# Fitting a nanobody to a charged helix on a BMC domain protein

A single glutamate sits between arginines, partway along a heavily charged helix that ends in a leucine. This site belongs to a BMC domain-containing protein from Oscillospiraceae, the target for a nanobody whose mutations were chosen by a script. Nothing here was measured: structures and outcomes alike are predictions.

Target sequence, possibly one domain of the protein: MRKEADRTDVLSAKRTAMVKCTVISRPSQSVVQMLSRKICDRELRERLRLEPPDAVGICQGSVLEMMEAGDIAEKASGVTAGELGGSCPQHITCLAILGSISAVNAAVDAVCTKLENR

Starting nanobody, numbered sequentially rather than by an antibody scheme: QVQLQESGGGLVQAGGSLRLSCAASGTLVSLYAMGWYRQAPGKERELVAGILTDGSTTYADSVKSRFTISRDNAKNTVYLQMNSLKPEDTAVYYCAATNFPLDPTLYWGQGTQVTVSS

At the start, the nanobody's T53, in CDR2, hydrogen-bonded to that glutamate, the target's E46, and A33 in CDR1 rested against it. CDR2 also placed L52 against the target's R47 and D54 near its E43. From CDR3, T98 and P104 leaned on the target's R49. In the framework, Y37 hydrogen-bonded to the backbone of the target's L50, while L47 touched the target's L50 and E51.

## Round 1: F100E

F100E, in CDR3, was predicted to boost binding. The phenylalanine had only brushed the target's R49, whereas the glutamate lay against R45 and R49 and formed salt bridges with both. Matching their charge probably outweighed the loss of the nanobody's L47 contact with the target's L50. This became the working design.

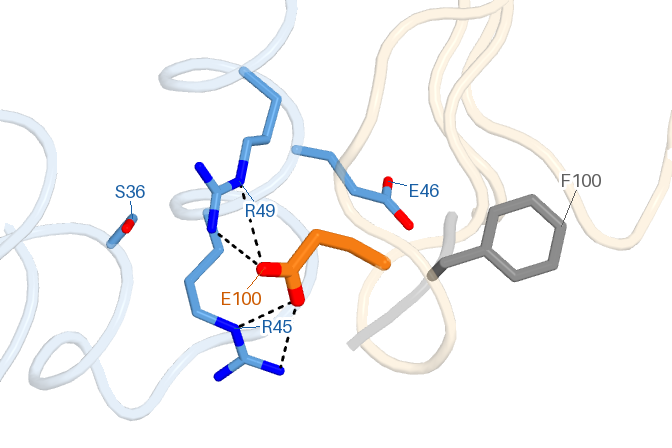
F100E near the target's R45 and R49, with the old side chain gray, the new one orange and target residues blue. These views use one predicted model apiece and draw its polar contacts as dashes; only those that persist from model to model count as bonds in the text.

## Round 2: L52R/S56R

L52R/S56R scored far below the working design, with no reliable pose. In CDR2, L52 had nestled against the target's E43, E46 and R47, while S56 had no lasting contact. Added arginines might suit the glutamates but be repelled by R47.

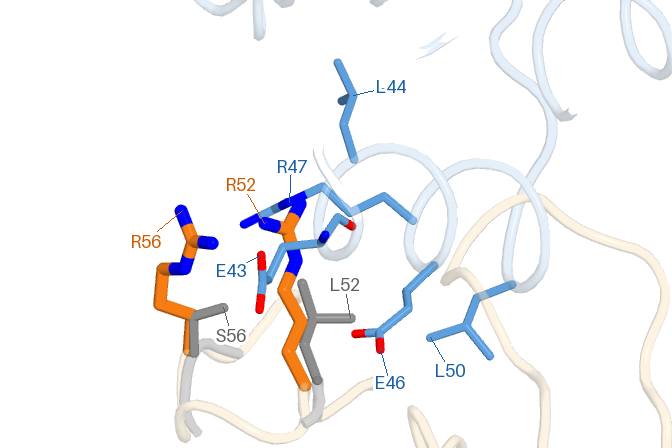
L52R/S56R overlaid on the earlier pose, near the target's E43, E46 and R47.

## Round 3: G50F/P104E

G50F/P104E was predicted to diminish binding sharply, and no convincing complex emerged. The nanobody's G50, in CDR2, had grazed the target's L50, and P104 had rested on R49. Crowding by the phenylalanine was plausible, but the mutations' effects could not be separated here.

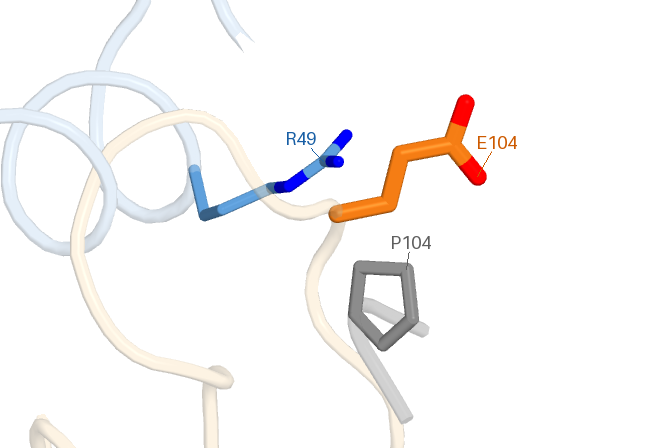
P104E overlaid on the earlier pose, beside the target's R49.

## Round 4: T53Y/T57D

The CDR2 pair T53Y/T57D fell far below the working design and left the pose uncertain. T53 had touched the target's R42 and hydrogen-bonded to E46 through both backbone and side chain. Tyrosine keeps a hydroxyl but holds it much farther out, possibly upsetting that fit. T57 had no regular partner.

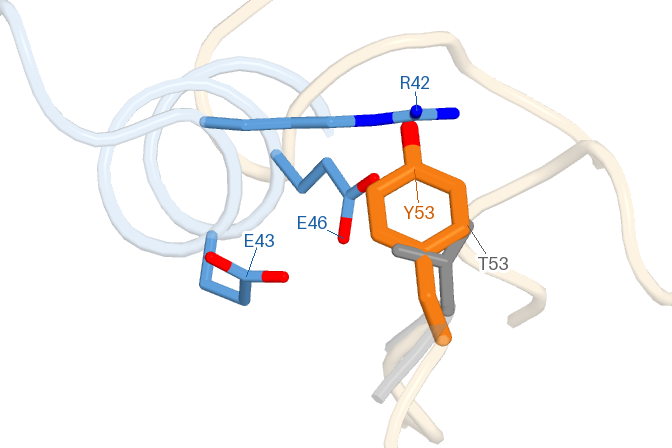
T53Y on the earlier pose, with the target's R42, E43 and E46.

## Round 5: T53S/T98R

A steep drop in binding was predicted for T53S/T98R, which had no dependable pose. Serine retains threonine's hydroxyl but lacks the methyl group that may help seat it against the target's E46. T98 had lightly touched the target's R49 and L50, so an arginine there also risked charge repulsion.

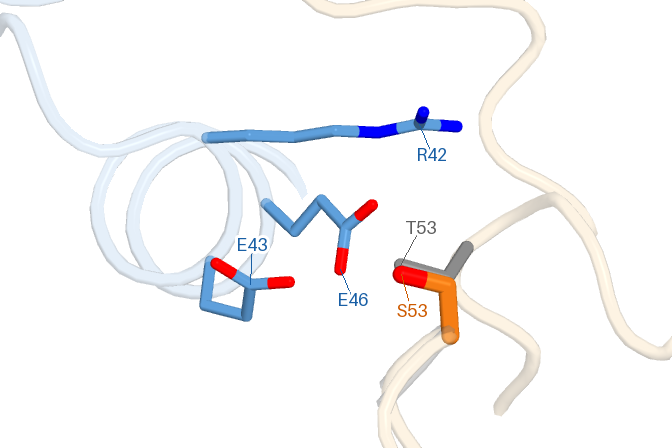
T53S on the earlier pose, facing the target's R42, E43 and E46.

## Round 6: T53W/E100T

T53W/E100T scored far lower and could not be placed with confidence. It removed both the hydroxyl facing the target's E46 and the charge paired with R45 and R49. Every T53 replacement had fared badly, suggesting a close fit for threonine, though each came with another mutation.

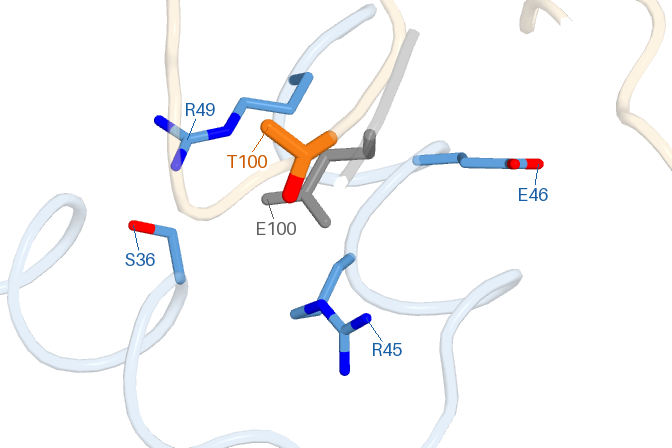
E100T on the earlier pose, near the target's R45 and R49.

## Round 7: D54F/P104L

Predicted binding diminished greatly with D54F/P104L, and the pose became unreliable. D54 had sat against the target's like-charged E43, and P104 against R49. Removing that repulsion was not enough here, perhaps because the replacements were bulkier.

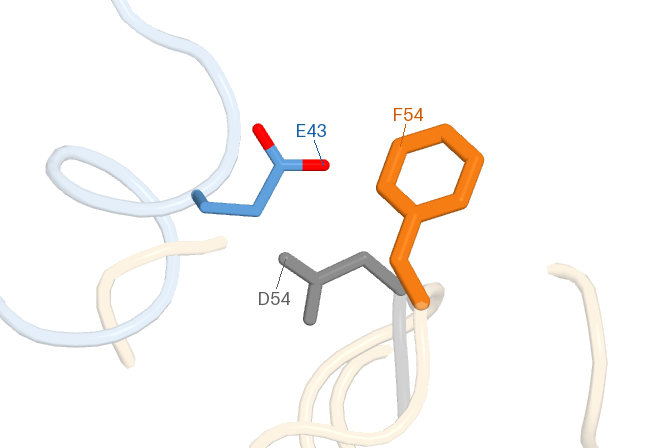
D54F on the earlier pose, next to the target's E43.

## Round 8: G35S/D54H

G35S/D54H also landed far below the working design, without a trustworthy pose. Histidine put another ring beside the target's E43. G35, in CDR1, had just reached the target's L50 and may have had little room for a side chain.

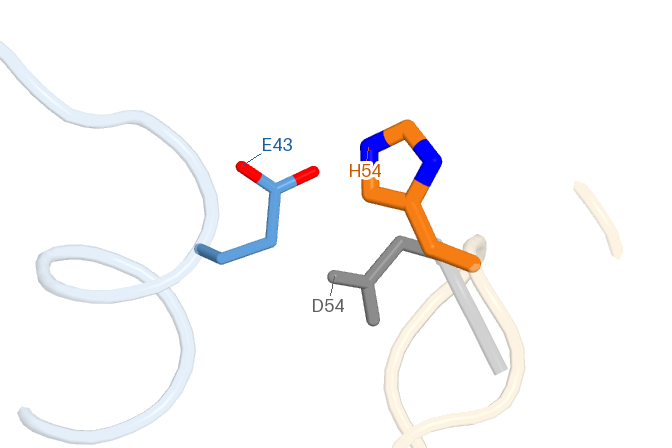
D54H on the earlier pose, beside the target's E43.

## Round 9: S56D/P104D

S56D/P104D was predicted to diminish binding severely, leaving no clear pose. S56 had made no stable contact, while P104 had supported the target's R49. An aspartate near that arginine looked complementary, but pairing charges also requires suitable geometry.

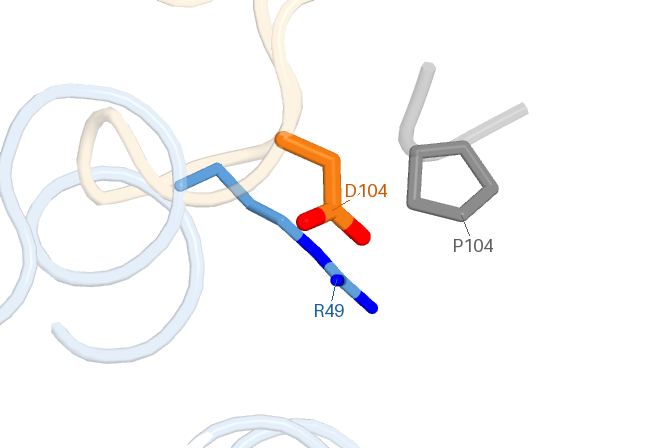
P104D on the earlier pose, near the target's R49.

## Round 10: L52V/P101Y

L52V/P101Y scored about level with the working design. The shorter valine kept the target's E43 and E46 but lost R47, which gained a hydrogen bond from the nanobody's S56. In CDR3, the tyrosine gave up P101's contact with the target's R42, and P104 slipped off R49. Gains and losses may have balanced, and neither mutation was kept.

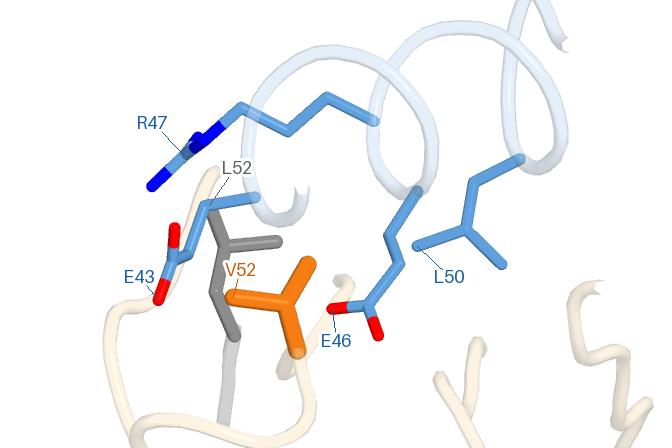
L52V among the target's E43, E46, R47 and L50.

## Round 11: G35L/T58Q

G35L/T58Q came in far below the working design, with its placement unresolved. T58, in CDR2, had no consistent contact to lose. As with serine, a side chain at position 35 may have crowded the target's L50, although neither was tested alone.

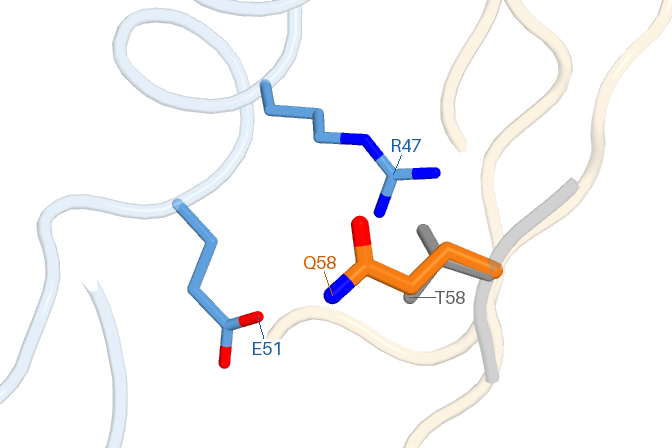
T58Q on the earlier pose, near the target's R47 and E51.

## Round 12: P104E

P104E alone was predicted to diminish binding drastically, and it gave no credible pose. Replacing the proline against the target's R49 with glutamate was therefore enough to account for round 3. With the leucine and aspartate variants, this hinted that protruding side chains fit poorly here, whatever their charge.

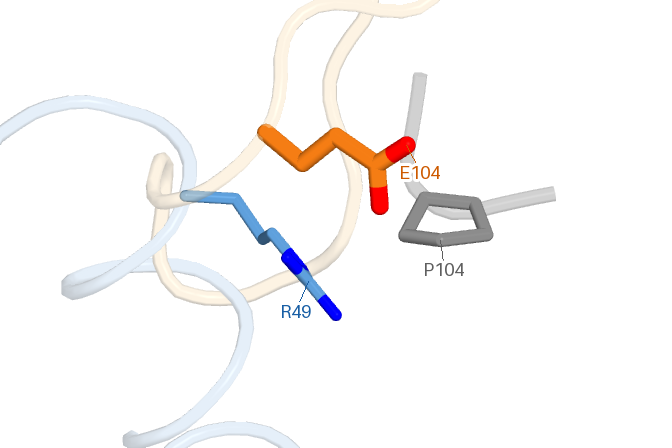
P104E alone on the earlier pose, with the target's R49.

## Round 13: A33T/N99R

A33T/N99R scored far beneath the working design and yielded no firm pose. A33 had fitted against the target's E46, and N99, in CDR3, had skimmed R42. Threonine could have crowded the former, or arginine repelled the latter.

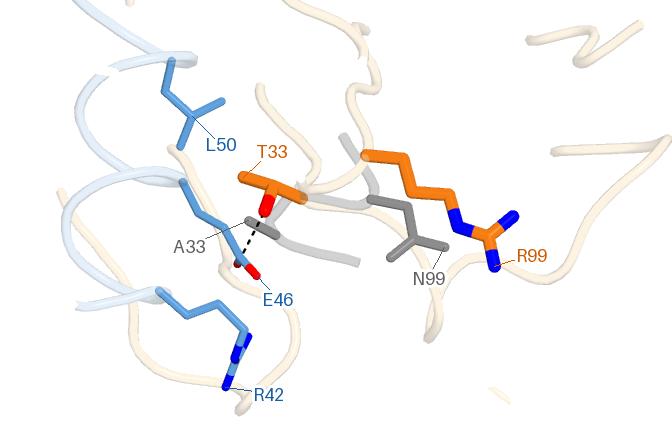
A33T/N99R with the target's R42, E46 and L50.

## Round 14: L52G/T57S

A large loss of binding was predicted for L52G/T57S, whose pose was indeterminate. T57 had no steady partner, but glycine removed the side chain lying across the target's E43, E46 and R47. Given the valine and arginine results, position 52 seemed to prefer a medium-sized hydrophobic residue.

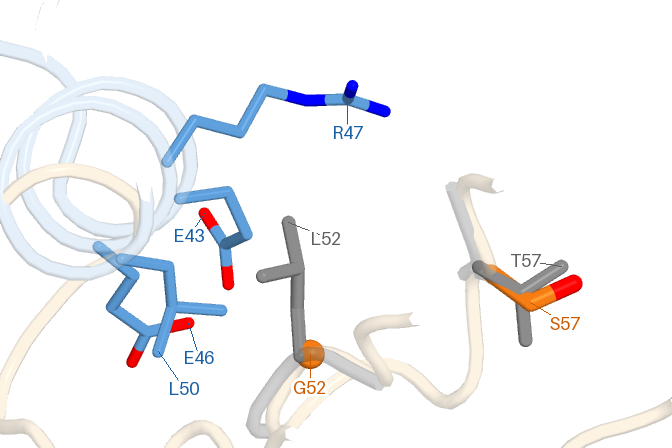
L52G/T57S on the earlier pose, near the target's E43, E46 and R47.

## Round 15: P101G

P101G scored plainly below the working design. The proline's contact with the target's R42 gave way to a faint touch on R49. The nanobody's N99 gained a backbone hydrogen bond to R49, but E100 came close to the target's like-charged E46. A ring here, whether proline or tyrosine, may help shape CDR3.

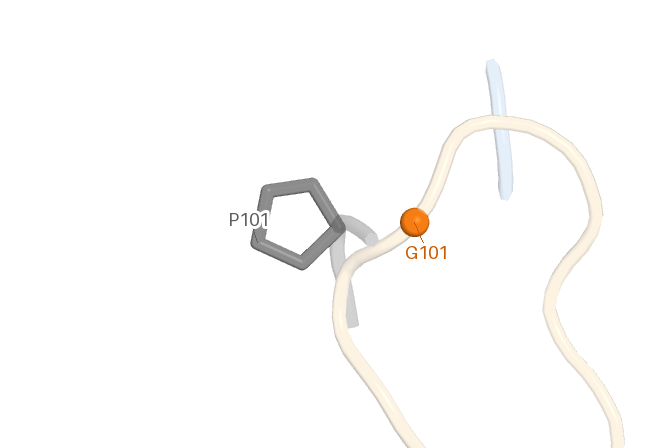
P101G, with the old binder laid onto the new pose and no target residue near enough to draw.

## Round 16: A33G/T98I

A33G/T98I was predicted to diminish binding. Isoleucine pressed against the target's E46, R49 and L50, and the nanobody's L31 gained a backbone hydrogen bond to R42, but glycine nearly lost alanine's contact with E46. The added contacts did not explain the decline; losing alanine's methyl group might.

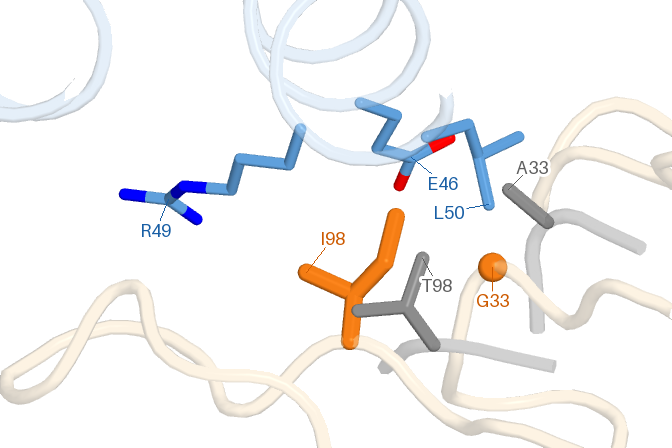
A33G/T98I beside the target's E46, R49 and L50.

## Round 17: D54F/T57I

D54F/T57I finished far below the working design, lacking a reliable pose. T57 had stayed clear of steady contact, while phenylalanine again replaced the aspartate beside the target's E43. Repeated losses with rings at position 54 pointed toward a size limit, without isolating it.

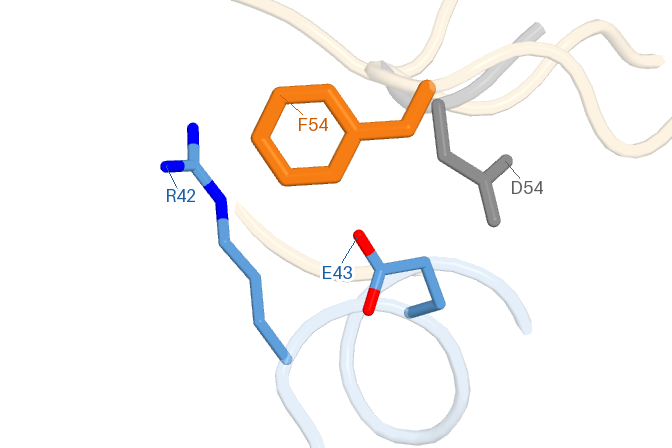
D54F on the earlier pose, near the target's R42 and E43.

## Round 18: T58M/P104G

T58M/P104G was predicted to boost binding and became the working design, retaining F100E. Methionine reached the target's R47, which threonine had not, and its flexible, nonpolar chain suits an arginine's hydrocarbon stem. Glycine only grazed R49, consistent with limited room at position 104. The nanobody's L47 regained the target's L50, though E100 moved near the like-charged E46. Neither mutation could be credited alone.

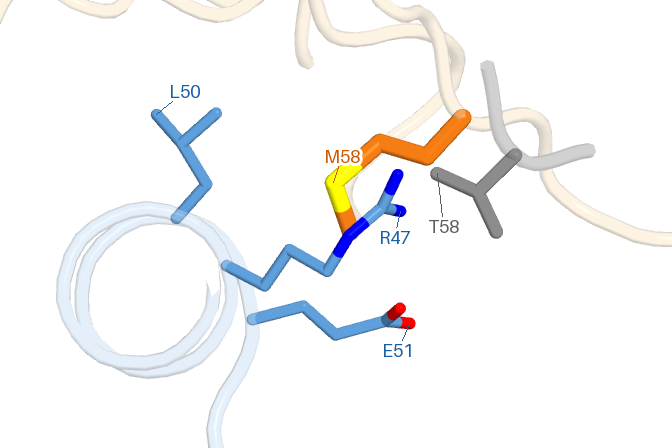
T58M near the target's R47, L50 and E51.

## Round 19: D54S/D103E

D54S/D103E scored above the working design, and both mutations were kept. Serine lightly touched the target's E43, removing aspartate's repulsion without adding bulk. In CDR3, D103 had brushed the target's Q33 and R37, whereas the longer glutamate just reached R49. Charge relief was a plausible explanation, though the pair was never separated.

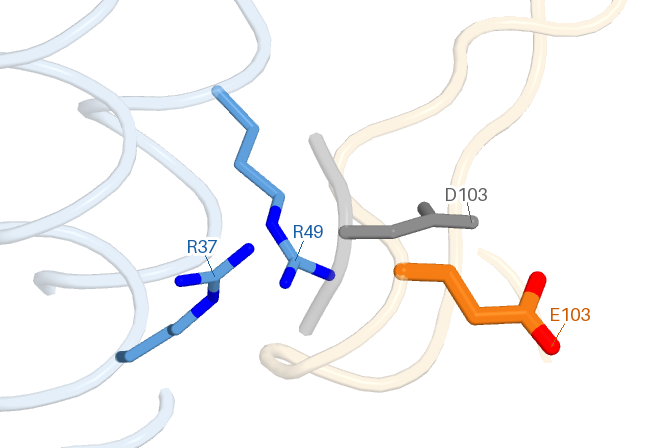
D103E with the target's R37 and R49.

## What the predictions favor

The best design carried D54S/T58M/F100E/D103E/P104G and scored far above the start, with a confidently predicted interface.

Final sequence: QVQLQESGGGLVQAGGSLRLSCAASGTLVSLYAMGWYRQAPGKERELVAGILTSGSTMYADSVKSRFTISRDNAKNTVYLQMNSLKPEDTAVYYCAATNEPLEGTLYWGQGTQVTVSS

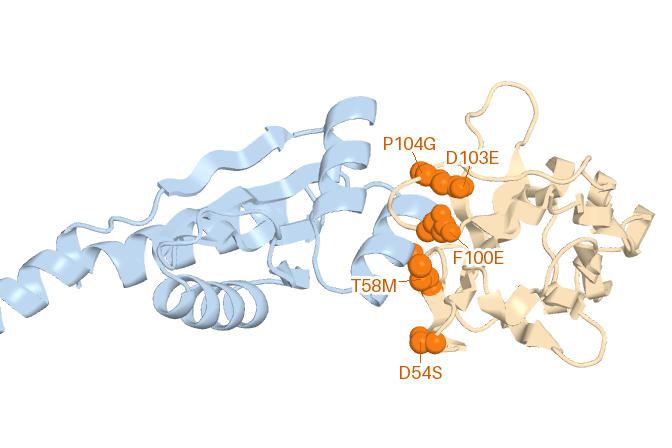
The final complex, with the target pale blue, the nanobody pale orange and its changed side chains as orange spheres.

The predictions favor a close fit around the target's E46: hydrogen bonds from T53, a small A33, and a medium hydrophobic residue at position 52 that also covers E43. The nanobody's M58 lies along the target's R47, S56 hydrogen-bonds to E43, and T98 supports R49. From the framework, Y37 holds the backbone of the target's L50, and L47 meets E51.

Beside E43, a small neutral residue appears to suit nanobody position 54. Glutamate at position 100 helped on its own, although its salt bridges with the target's R45 and R49 were not among the final design's steady contacts.

The clearest things to avoid in the nanobody are glutamate at 104 and glycine at 101. Paired mutations also argue, less firmly, against other protruding side chains at 104, rings at 54, replacing T53, enlarging G35 or G50, and adding arginines opposite the target's own.